# Substitutions in an antibody Fv against a PH domain-containing protein

The target is a PH domain-containing protein: MSGFSDFLKKKKDENQQEEVNWNHIKADWLQQVKFFMNQIEAWLHTAKKNRIIEIKEKNITLQEEHLGLYDAPSLVLAIEKEEIKIQPIGRLIIGAKGRVDIISSYDKYIVLYLDGREWVYRKETDNGKFTDFTKENFEKILEDLL

The starting Fv, numbered sequentially along each chain: VH: QVQLVQSGAEVKKPGSSVKVSCKASGGSISKYVISWVRQAPGQGLEWMGWILSSFGLANYAQKFQGRVIITADESSNTAYMELNSLKSEDTAVYYCAKLATEVDEYLMGELGRGFDIWGQGTMVTVSS VL: DIVLTQTPLSLPVSLGDQASISCRSSQSALDSDGISFPHWYLQKPGQSPKLLIYKVSNRASGVPDRFSGSGSGTDFTLKISRVEAEDLGVYFCSQELSGITVTFGAGTKLELK

The predicted pose of the binder on its target:
């Protein structure tokens, strides 16, 4: 019995040694998304305190190859008559280390986490280059979407 | 079937620039990640950078940062690699290559498929 | 930066021999997120490189069964069970990091002794 159990454990260990640690990749991505959403909420602190904006925290279910089905943090911003969704799209993005979209009923902004530890963005309809995602630029995004 | 056809061989003087073209047929370059790879005579392959034109994304190997510019023109279905301040050690065959995975509107596709279609190569000779 | 070390750099063979080529990647990339995809390319004399094996062990379309890839972690191996004349050329390992950067090994020349 113990010899067969040792055999099965050895086989399990060999298989795990051959695979990318997808659980670590997913956990790190979810932490990055949570940090991103917390930053947005921090930037909007005064507007929320002054009741200019309502912020709802929600989970969104994603499905990705190797990562399976999982929940990720998202935000819904209610501003006057508009609703703006800030939603993770996925981790396994070609050319980037993750994507979050900022969506209104009219337009969409694409936000990417690039190699080198920075978030960059552009409007979906823009043919131009991506720009650094900063507090100032996030405020410009909101001005455009409202 | 997708094909990549490159511009013809070039002879350049040190200090000048070269711009190599890579025209796609059988598909739209807007969905491709196009890489540029060079090979000096008798040497190995050296990755230079890539472009994904539909999203305005490009990245360059550190060795070439500041000297290489990779662009694309979706209307002509053509990618370009421009190398500036040429030196004799830039003498090489320059290849373009397409990532096997096509990119969707979400920047998503199957990872890890490598470069399945390569151009025929363009010999660039830098002679003093 | 990822560095790929191939061994041997030259592999003389007789037709019908088995051949084995090794590739070792460095593990120093703090920028690595742990996602890397090793591939193998073959460049025949006077030709462009061609994808042979992707993601360690998957044969590209049209690649014969005599080619096999294996490995894990930082060590990868390409094997040819019976070398044929059409297999002669230079074999390159490569590493693709989530489609962001690509690195090639120095190559292994498979040639008749």
């Amino acid at each position: 019995m113990s010899g067969f159990s040792d055999f099965l454990k050895k086989k399990k260990d060999e298989n795990q040694q051959e695979e990318v640690n997808w659980n670590h990749i997913k956990a790190d991505w979810l932490q990055q998304v949570k940090f991103f959403m917390n930053q947005i909420e921090a930037w909007l602190h005064t507007a929320k305190k002054n009741r200019i904006i309502e912020i709802k925290e929600k989970n969104i279910t994603l499905q990705e190859e190797h990562l399976g089905l999982y929940d990720a943090p998202s935000l819904v911003l209610a501003i006057e008559k508009e609703e703006i969704k800030i939603q993770p799209i996925g981790r396994l993005i070609i050319g980037a280390k993750g994507r979050v979209d900022i969506i209104s009923s009219y337009d969409k902004y694409i936000v990417l986490y690039l190699d080198g530890r920075e978030w960059v963005y552009r409007k979906e309809t823009d043919n131009g280059k991506f720009t650094d995602f900063t507090k100032e630029n996030f405020e410009k995004i909101l001005e455009d979407l409202l | 079937q997708v094909q990549l056809v490159q511009s013809g061989a070039e002879v350049k003087k040190p200090g000048s620039s070269v711009k190599v073209s890579c025209k796609a047929s059988g598909g739209s370059i807007s969905k491709y990640v196009i890489s540029w790879v060079r090979q000096a005579p008798g040497q190995g392959l050296e990755w230079m950078g890539w472009i994904l034109s539909s999203f305005g994304l490009a990245n360059y190997a550190q060795k070439f940062q500041g000297r290489v510019i990779i662009t694309a023109d979706e209307s002509s279905n053509t990618a370009y690699m421009e190398l500036n301040s040429l030196k004799s050690e830039d003498t090489a065959v320059y290849y373009c290559a397409k990532l096997a995975t096509e990119v969707d509107e979400y920047l998503m596709g199957e990872l890890g498929r490598g470069f399945d279609i390569w151009g025929q190569g363009t010999m660039v000779t830098v002679s003093s | 930066d990822i560095v790929l070390t191939q061994t041997p750099l030259s592999l003389p063979v007789s037709l019908g021999d088995q051949a084995s080529i090794s590739c070792r990647s460095s593990q120093s990339a703090l920028d690595s997120d742990g996602i890397s995809f090793p591939h193998w390319y073959l460049q025949k004399p006077g030709q462009s490189p061609k994808l042979l094996i992707y993601k360690v062990s998957n044969r590209a379309s049209g690649v014969p069964d005599r080619f096999s890839g294996s490995g894990s972690g930082t060590d990868f191996t390409l094997k040819i069970s019976r070398v044929e004349a059409e297999d002669l050329g230079v074999y390159f390992c490569s590493q693709e990091l989530s489609g962001i950067t690509v690195t090639f090994g120095a190559g292994t020349k498979l040639e008749l002794k």

Every structure and binding outcome here comes from computation, not experiment.

## Step 1: heavy-chain p.Phe55Gly, light-chain p.Gly99Lys

With p.Phe55Gly and p.Gly99Lys, the Fv is likely a far poorer binder than the starting design, our first baseline. Heavy-chain Phe55 rests against target Ile110, and glycine gives up that hydrophobic contact, a plausible cost. Light-chain Lys99 only grazes the target. Neither substitution is kept.

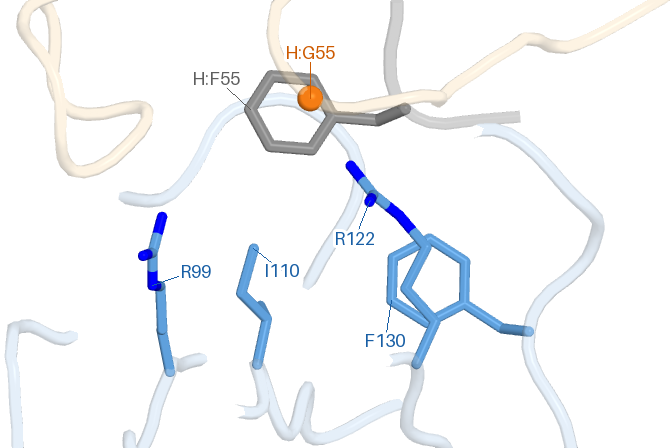
Heavy-chain p.Phe55Gly near target Ile110 and Arg122, with the old side chain gray, the new orange and target residues blue. These views use one predicted model apiece and draw its polar contacts as dashes; the description keeps to bonds found in a majority of the models.

## Step 2: heavy-chain p.Leu57Thr, light-chain p.Asp33Thr

The p.Leu57Thr, p.Asp33Thr variant is predicted to bind far less tightly, so the baseline stands. Heavy-chain residue 57 leaves target Leu112 and Phe130, while light-chain residue 33 loses its salt bridge to target Arg91. Both threonines find other partners, but in a different binding pose.

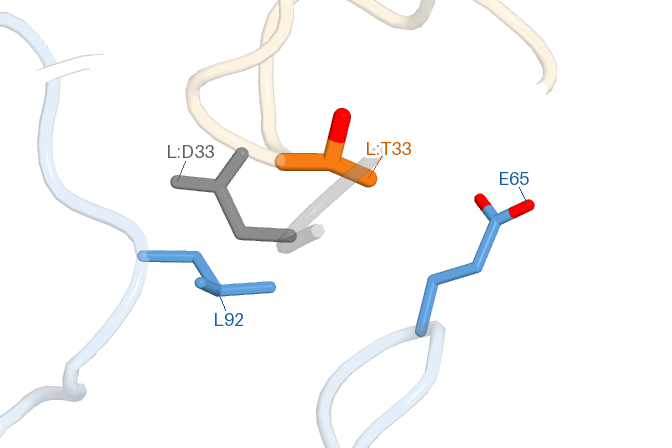
Light-chain p.Asp33Thr near target Glu65 and Leu92, with the old binder overlaid on the new pose.

## Step 3: heavy-chain p.Ser54Tyr, light-chain p.Asp31Phe

Built into the baseline, p.Ser54Tyr and p.Asp31Phe loosen predicted binding and are dropped. Heavy-chain residue 54 loses its backbone hydrogen bond to target Arg122, and light-chain Phe31 finds no lasting partner. The rings apparently add bulk without useful packing.

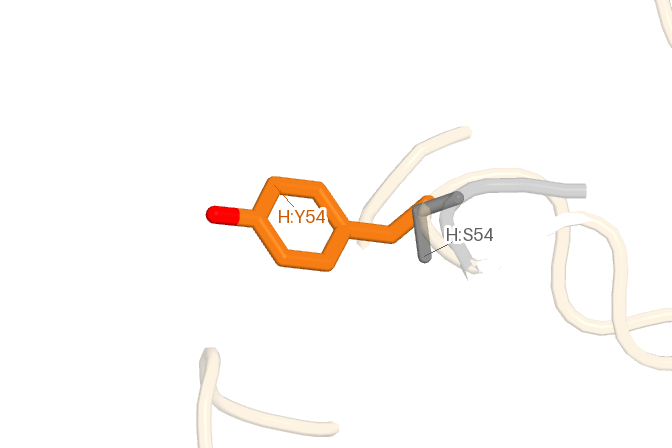
Heavy-chain p.Ser54Tyr, with no target residue near enough to draw.

## Step 4: heavy-chain p.Phe55Tyr, p.Tyr106Asp, p.Gly109Thr

Together, p.Phe55Tyr, p.Tyr106Asp and p.Gly109Thr likely make a far poorer binder and are discarded. No reliable pose emerges, so the new contacts are unknown. Heavy-chain Tyr106 normally covers target Ile89, a nonpolar neighbor that may suit aspartate badly.

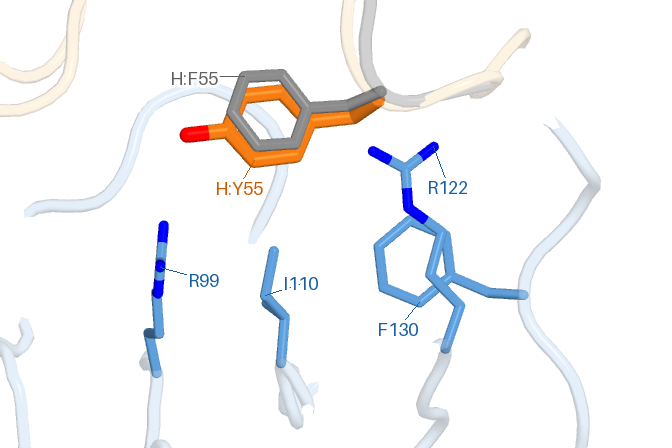
Heavy-chain p.Phe55Tyr, overlaid on the baseline pose near target Ile110 and Arg122.

## Step 5: heavy-chain p.Met108Lys, light-chain p.Ser98Glu

The p.Met108Lys, p.Ser98Glu variant is expected to bind more tightly and becomes the baseline. Heavy-chain Met108 lies against target Glu64 and Ile93. Lysine, a hydrocarbon stalk with a charged tip, keeps the Ile93 contact, adds target Ile89 and hydrogen-bonds to its backbone. Light-chain residue 98, previously unengaged, now forms a salt bridge with target Arg91 and touches target Lys97. Either substitution could explain the gain.

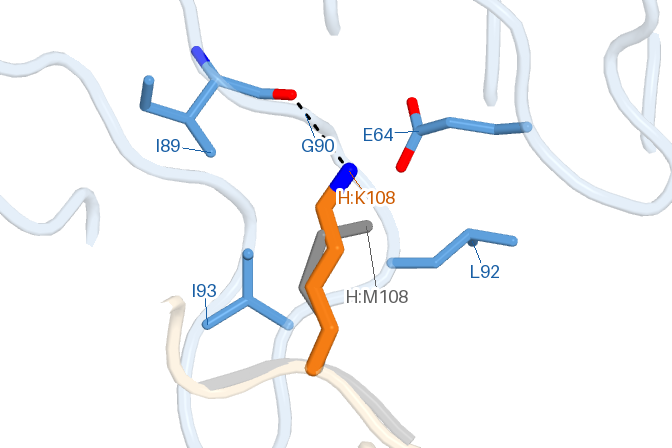
Heavy-chain p.Met108Lys among target Glu64, Ile89 and Ile93.

## Step 6: heavy-chain p.Leu107Phe, p.Leu111Tyr, light-chain p.Lys55Asn

Introducing p.Leu107Phe, p.Leu111Tyr and p.Lys55Asn roughly preserves predicted binding, leaving the baseline unchanged. Heavy-chain Phe107 loses leucine's packing against target Ile93 and Leu112 but retains the backbone bond to Ile94. Heavy-chain Tyr111 adds a hydrogen bond to the target Ile93 backbone, so gains and losses may cancel.

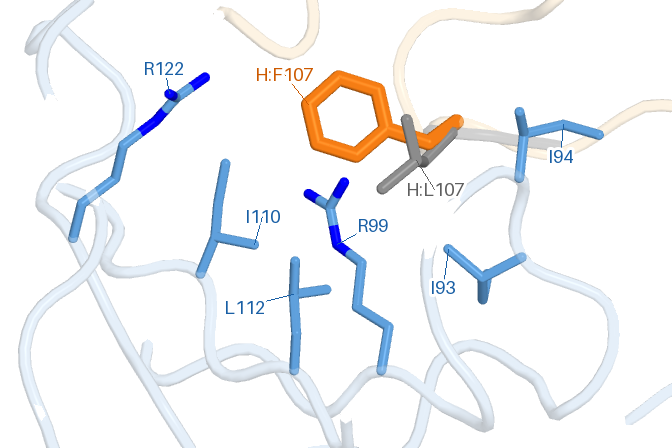
Heavy-chain p.Leu107Phe near target Ile93, Ile94 and Leu112.

## Step 7: heavy-chain p.Leu111Ser, light-chain p.Ile35Thr

With p.Leu111Ser and p.Ile35Thr, the Fv is likely a far poorer binder, and neither is kept. In the baseline, heavy-chain Leu111 covers target Leu92 and Ile94, while light-chain Ile35 meets target Val20, Trp22, Ile25 and Arg91. Small polar side chains probably serve these largely greasy patches poorly, though the variant's pose is uncertain.

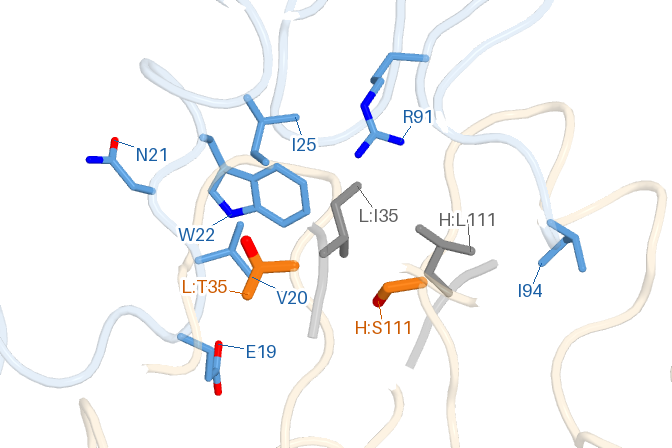
Light-chain p.Ile35Thr and heavy-chain p.Leu111Ser, overlaid on the baseline pose near target Trp22 and Ile94.

## Step 8: heavy-chain p.Leu107Val, p.Leu111Pro

The p.Leu107Val, p.Leu111Pro variant is predicted to bind far less tightly and is dropped. Both leucines contact the target's hydrophobic Leu92–Ile94 stretch. Proline restricts the backbone and may distort CDR-H3, but there is no dependable pose to confirm this.

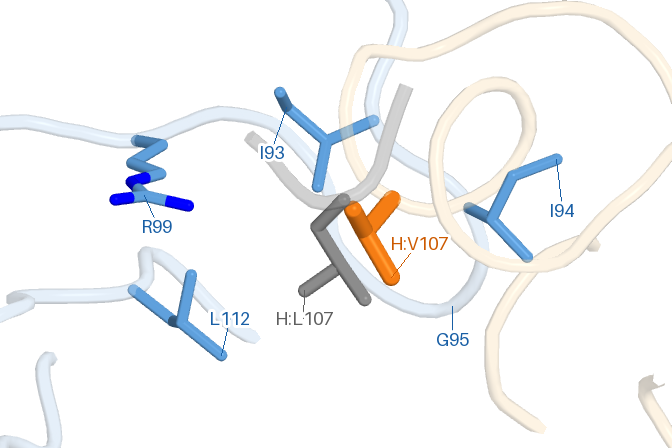
Heavy-chain p.Leu107Val, overlaid on the baseline pose near target Ile93 and Ile94.

## Step 9: heavy-chain p.Leu107Gly, light-chain p.Ile35Tyr

Added to the baseline, p.Leu107Gly and p.Ile35Tyr tighten predicted binding and carry forward. Heavy-chain Gly107 gives up side-chain packing yet keeps its backbone bond to target Ile94, suggesting that the backbone matters most here. Light-chain Tyr35 retains target Val20, Trp22 and Ile25 and exchanges Arg91 for Leu92. Its larger ring may fill this hydrophobic patch better, although its effect is not isolated.

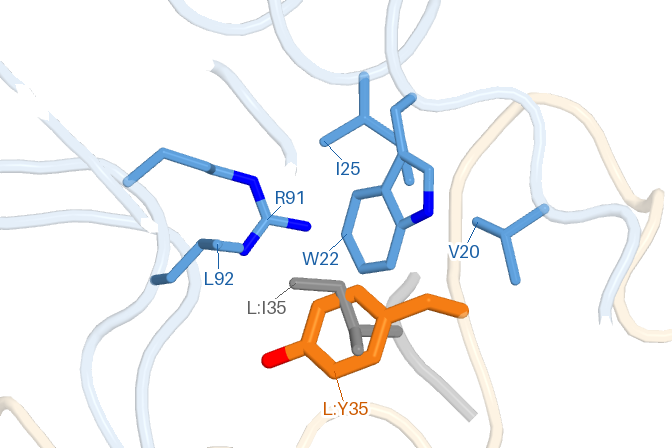
Light-chain p.Ile35Tyr among target Val20, Trp22, Ile25 and Leu92.

## Step 10: heavy-chain p.Phe55Leu, light-chain p.Gly34Ser, p.Leu97Arg

Together, p.Phe55Leu, p.Gly34Ser and p.Leu97Arg likely make a better binder, which becomes the baseline. Heavy-chain Leu55 keeps the backbone bond to target Arg122, and light-chain Ser34 makes only glancing contacts. Unlike the unengaged leucine, light-chain Arg97 forms a salt bridge with target Asp115, despite the nearby positive charge of target Lys97. Light-chain Glu98 also gains a backbone bond to target Gly95. These new polar links plausibly contribute.

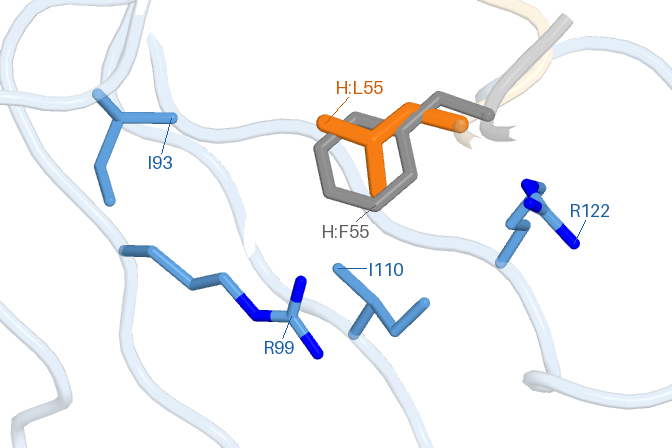
Heavy-chain p.Phe55Leu near target Ile110 and Arg122.

## Step 11: heavy-chain p.Gly107Leu, p.Lys108Arg

The p.Gly107Leu, p.Lys108Arg variant is expected to bind less tightly, so the baseline stands. Heavy-chain Leu107 regains target Ile93 and Leu112, but heavy-chain Arg108 merely brushes the surface, losing the hydrogen bond to target Ile89. The light-chain Glu98 bond to target Gly95 also disappears. Restored packing apparently cannot repay these losses.

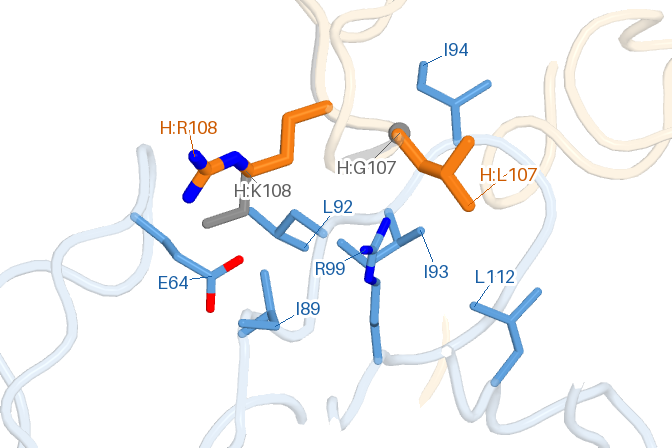
Heavy-chain p.Gly107Leu and p.Lys108Arg near target Ile89, Ile93 and Leu112.

## Step 12: heavy-chain p.Lys108Met, light-chain p.Asp33Arg

Introducing p.Lys108Met and p.Asp33Arg loosens predicted binding, and both are dropped. Heavy-chain Met108 packs broadly but lacks lysine's hydrogen bond to target Ile89. Light-chain Arg33 pairs with target Asp28, yet turns a salt bridge with target Arg117 into a meeting of like charges. Either loss could matter.

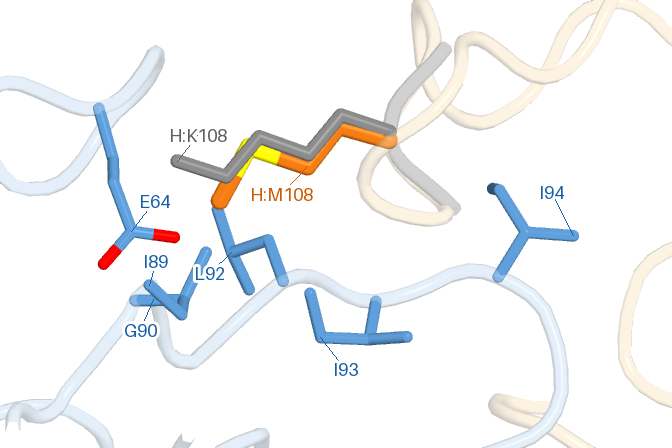
Heavy-chain p.Lys108Met near target Glu64, Ile89 and Ile93.

## Step 13: light-chain p.Asp33Asn, p.Glu98Pro

With p.Asp33Asn and p.Glu98Pro, predicted binding is on par with the baseline, which stays. Salt bridges to target Arg117 and Arg91 vanish, but neutral light-chain Asn33 hydrogen-bonds to target Asp28 and Lys97, perhaps compensating. Light-chain Pro98 preserves the backbone bond to target Gly95.

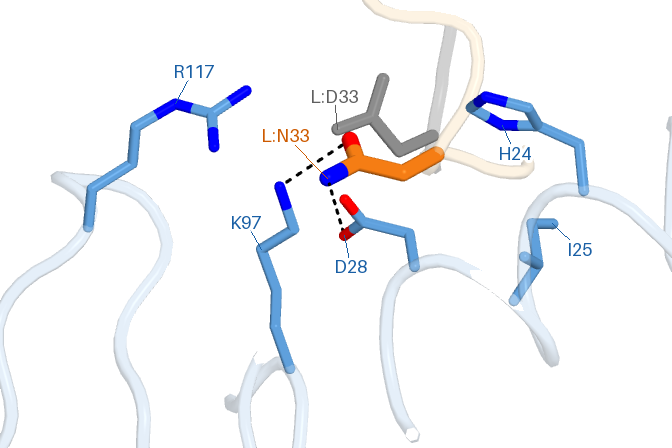
Light-chain p.Asp33Asn near target Asp28, Lys97 and Arg117.

## Step 14: light-chain p.Ser34Ile, p.Ser36Asp

The p.Ser34Ile, p.Ser36Asp variant is predicted to bind less tightly and is discarded. Both positions hardly touch the target before or after, so their own contacts explain little. The cost may be indirect, since light-chain Arg97 and Glu98 lose their bonds to target Asp115 and Gly95, respectively.

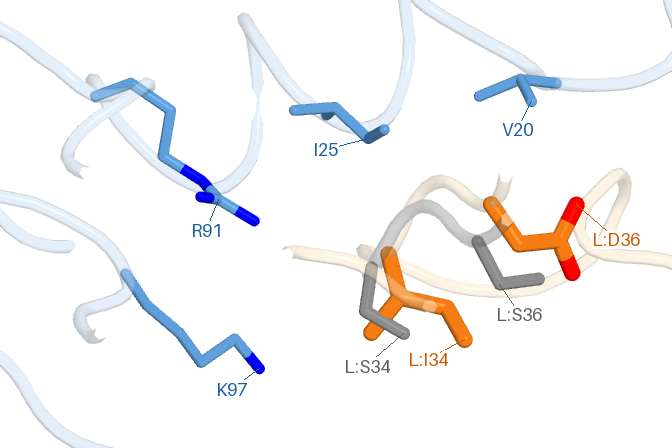
Light-chain p.Ser34Ile and p.Ser36Asp near target Val20 and Ile25.

## Step 15: heavy-chain p.Gly109Thr, light-chain p.Phe37Tyr, p.Glu98Ser

Built into the baseline, p.Gly109Thr, p.Phe37Tyr and p.Glu98Ser greatly loosen predicted binding, and none is kept. Heavy-chain Thr109 gains packing against target Ile94, while light-chain residue 37 trades target Trp22 for a hydrogen bond to His66. Light-chain Ser98 disengages, losing even the bond to target Gly95 that proline retains, which may explain part of the drop.

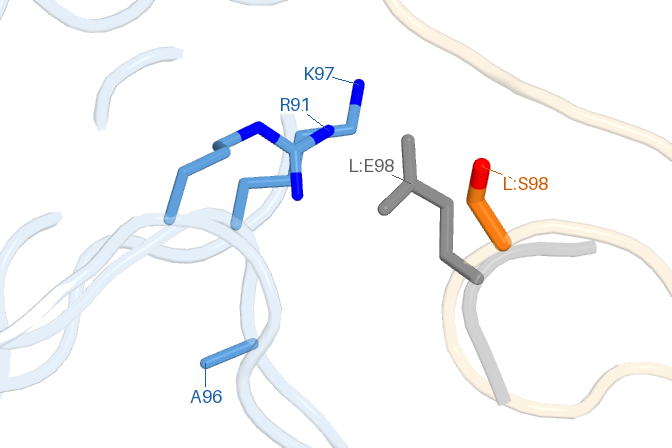
Light-chain p.Glu98Ser near target Arg91, Ala96 and Lys97.

## Step 16: heavy-chain p.Leu55Asp, p.Tyr106Phe

Together, p.Leu55Asp and p.Tyr106Phe likely make a poorer binder, so the baseline stands. Heavy-chain Asp55 touches target Phe130 but loses the bond to Arg122. Heavy-chain Phe106 keeps target Ile89 and its backbone bond to Arg99, yet no longer packs against that arginine. Both losses may contribute.

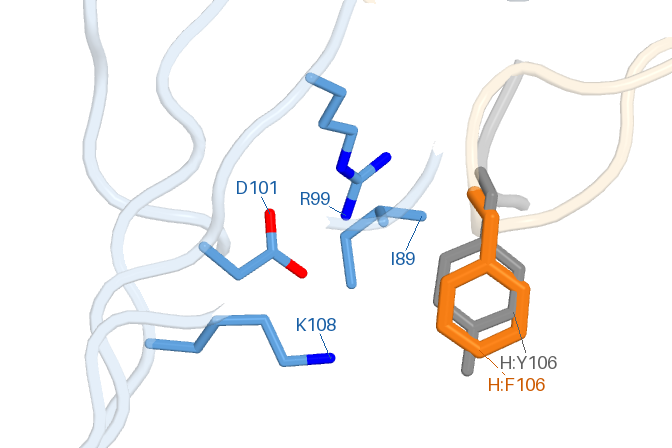
Heavy-chain p.Tyr106Phe near target Ile89 and Arg99.

## Step 17: heavy-chain p.Leu55Arg, light-chain p.Ser32Gln, p.Ile100Leu

The p.Leu55Arg, p.Ser32Gln, p.Ile100Leu variant is expected to bind less tightly and is dropped. Heavy-chain Arg55 sits near target Arg99 and Arg122, probably causing repulsion. Light-chain Leu100 loses isoleucine's close fit against target Gly95 and Ala96, and new packing between light-chain Gln32 and target His24 seems insufficient to compensate.

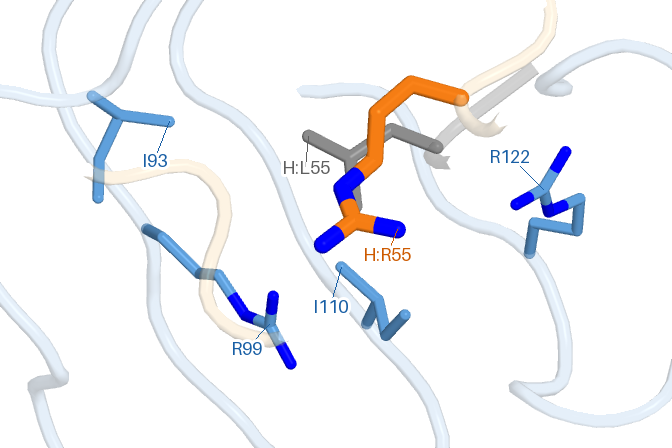
Heavy-chain p.Leu55Arg near target Arg99 and Arg122.

## The final design and what the target wants

The best design is the step 10 baseline, which combines the substitutions of steps 5, 9 and 10 and is predicted to bind far better than the start.

Its sequence: VH: QVQLVQSGAEVKKPGSSVKVSCKASGGSISKYVISWVRQAPGQGLEWMGWILSSLGLANYAQKFQGRVIITADESSNTAYMELNSLKSEDTAVYYCAKLATEVDEYGKGELGRGFDIWGQGTMVTVSS VL: DIVLTQTPLSLPVSLGDQASISCRSSQSALDSDSYSFPHWYLQKPGQSPKLLIYKVSNRASGVPDRFSGSGSGTDFTLKISRVEAEDLGVYFCSQEREGITVTFGAGTKLELK

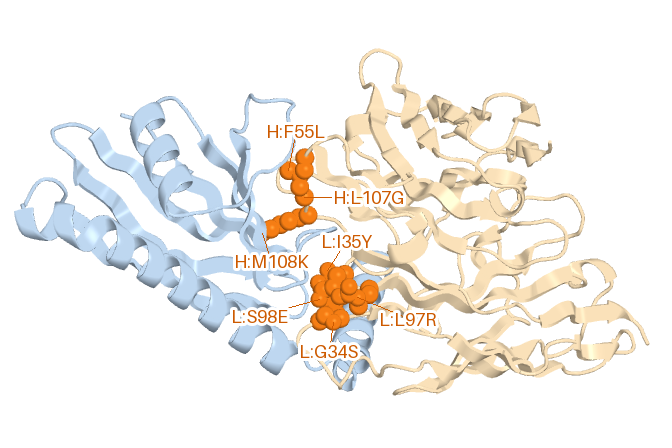
The final complex, with the target pale blue, the binder pale orange and side chains that differ from the start as orange spheres.

Because substitutions always arrive in groups, preferences at single positions remain inferences. The predictions favor hydrogen bonds to the target's backbone: heavy-chain Lys108 to Ile89, heavy-chain residue 107 to Ile94, and light-chain residue 98 to Gly95. Lysine appears preferable to methionine or arginine at 108, glycine suffices at 107, and glutamate or proline holds the bond at 98.

Around these bonds, they favor large hydrophobic or aromatic side chains: heavy-chain Tyr106 on target Ile89 and Arg99, heavy-chain Leu111 on target Leu92, heavy-chain Leu57 on target Leu112, and light-chain Tyr35 and Phe37 around target Trp22. On the light chain, they also favor Arg97 facing target Asp115, and aspartate or asparagine at 33.

The predictions argue against serine or proline at heavy-chain 111, threonine at heavy-chain 109 or light-chain 35, and glycine or either charge at heavy-chain 55, where leucine serves well.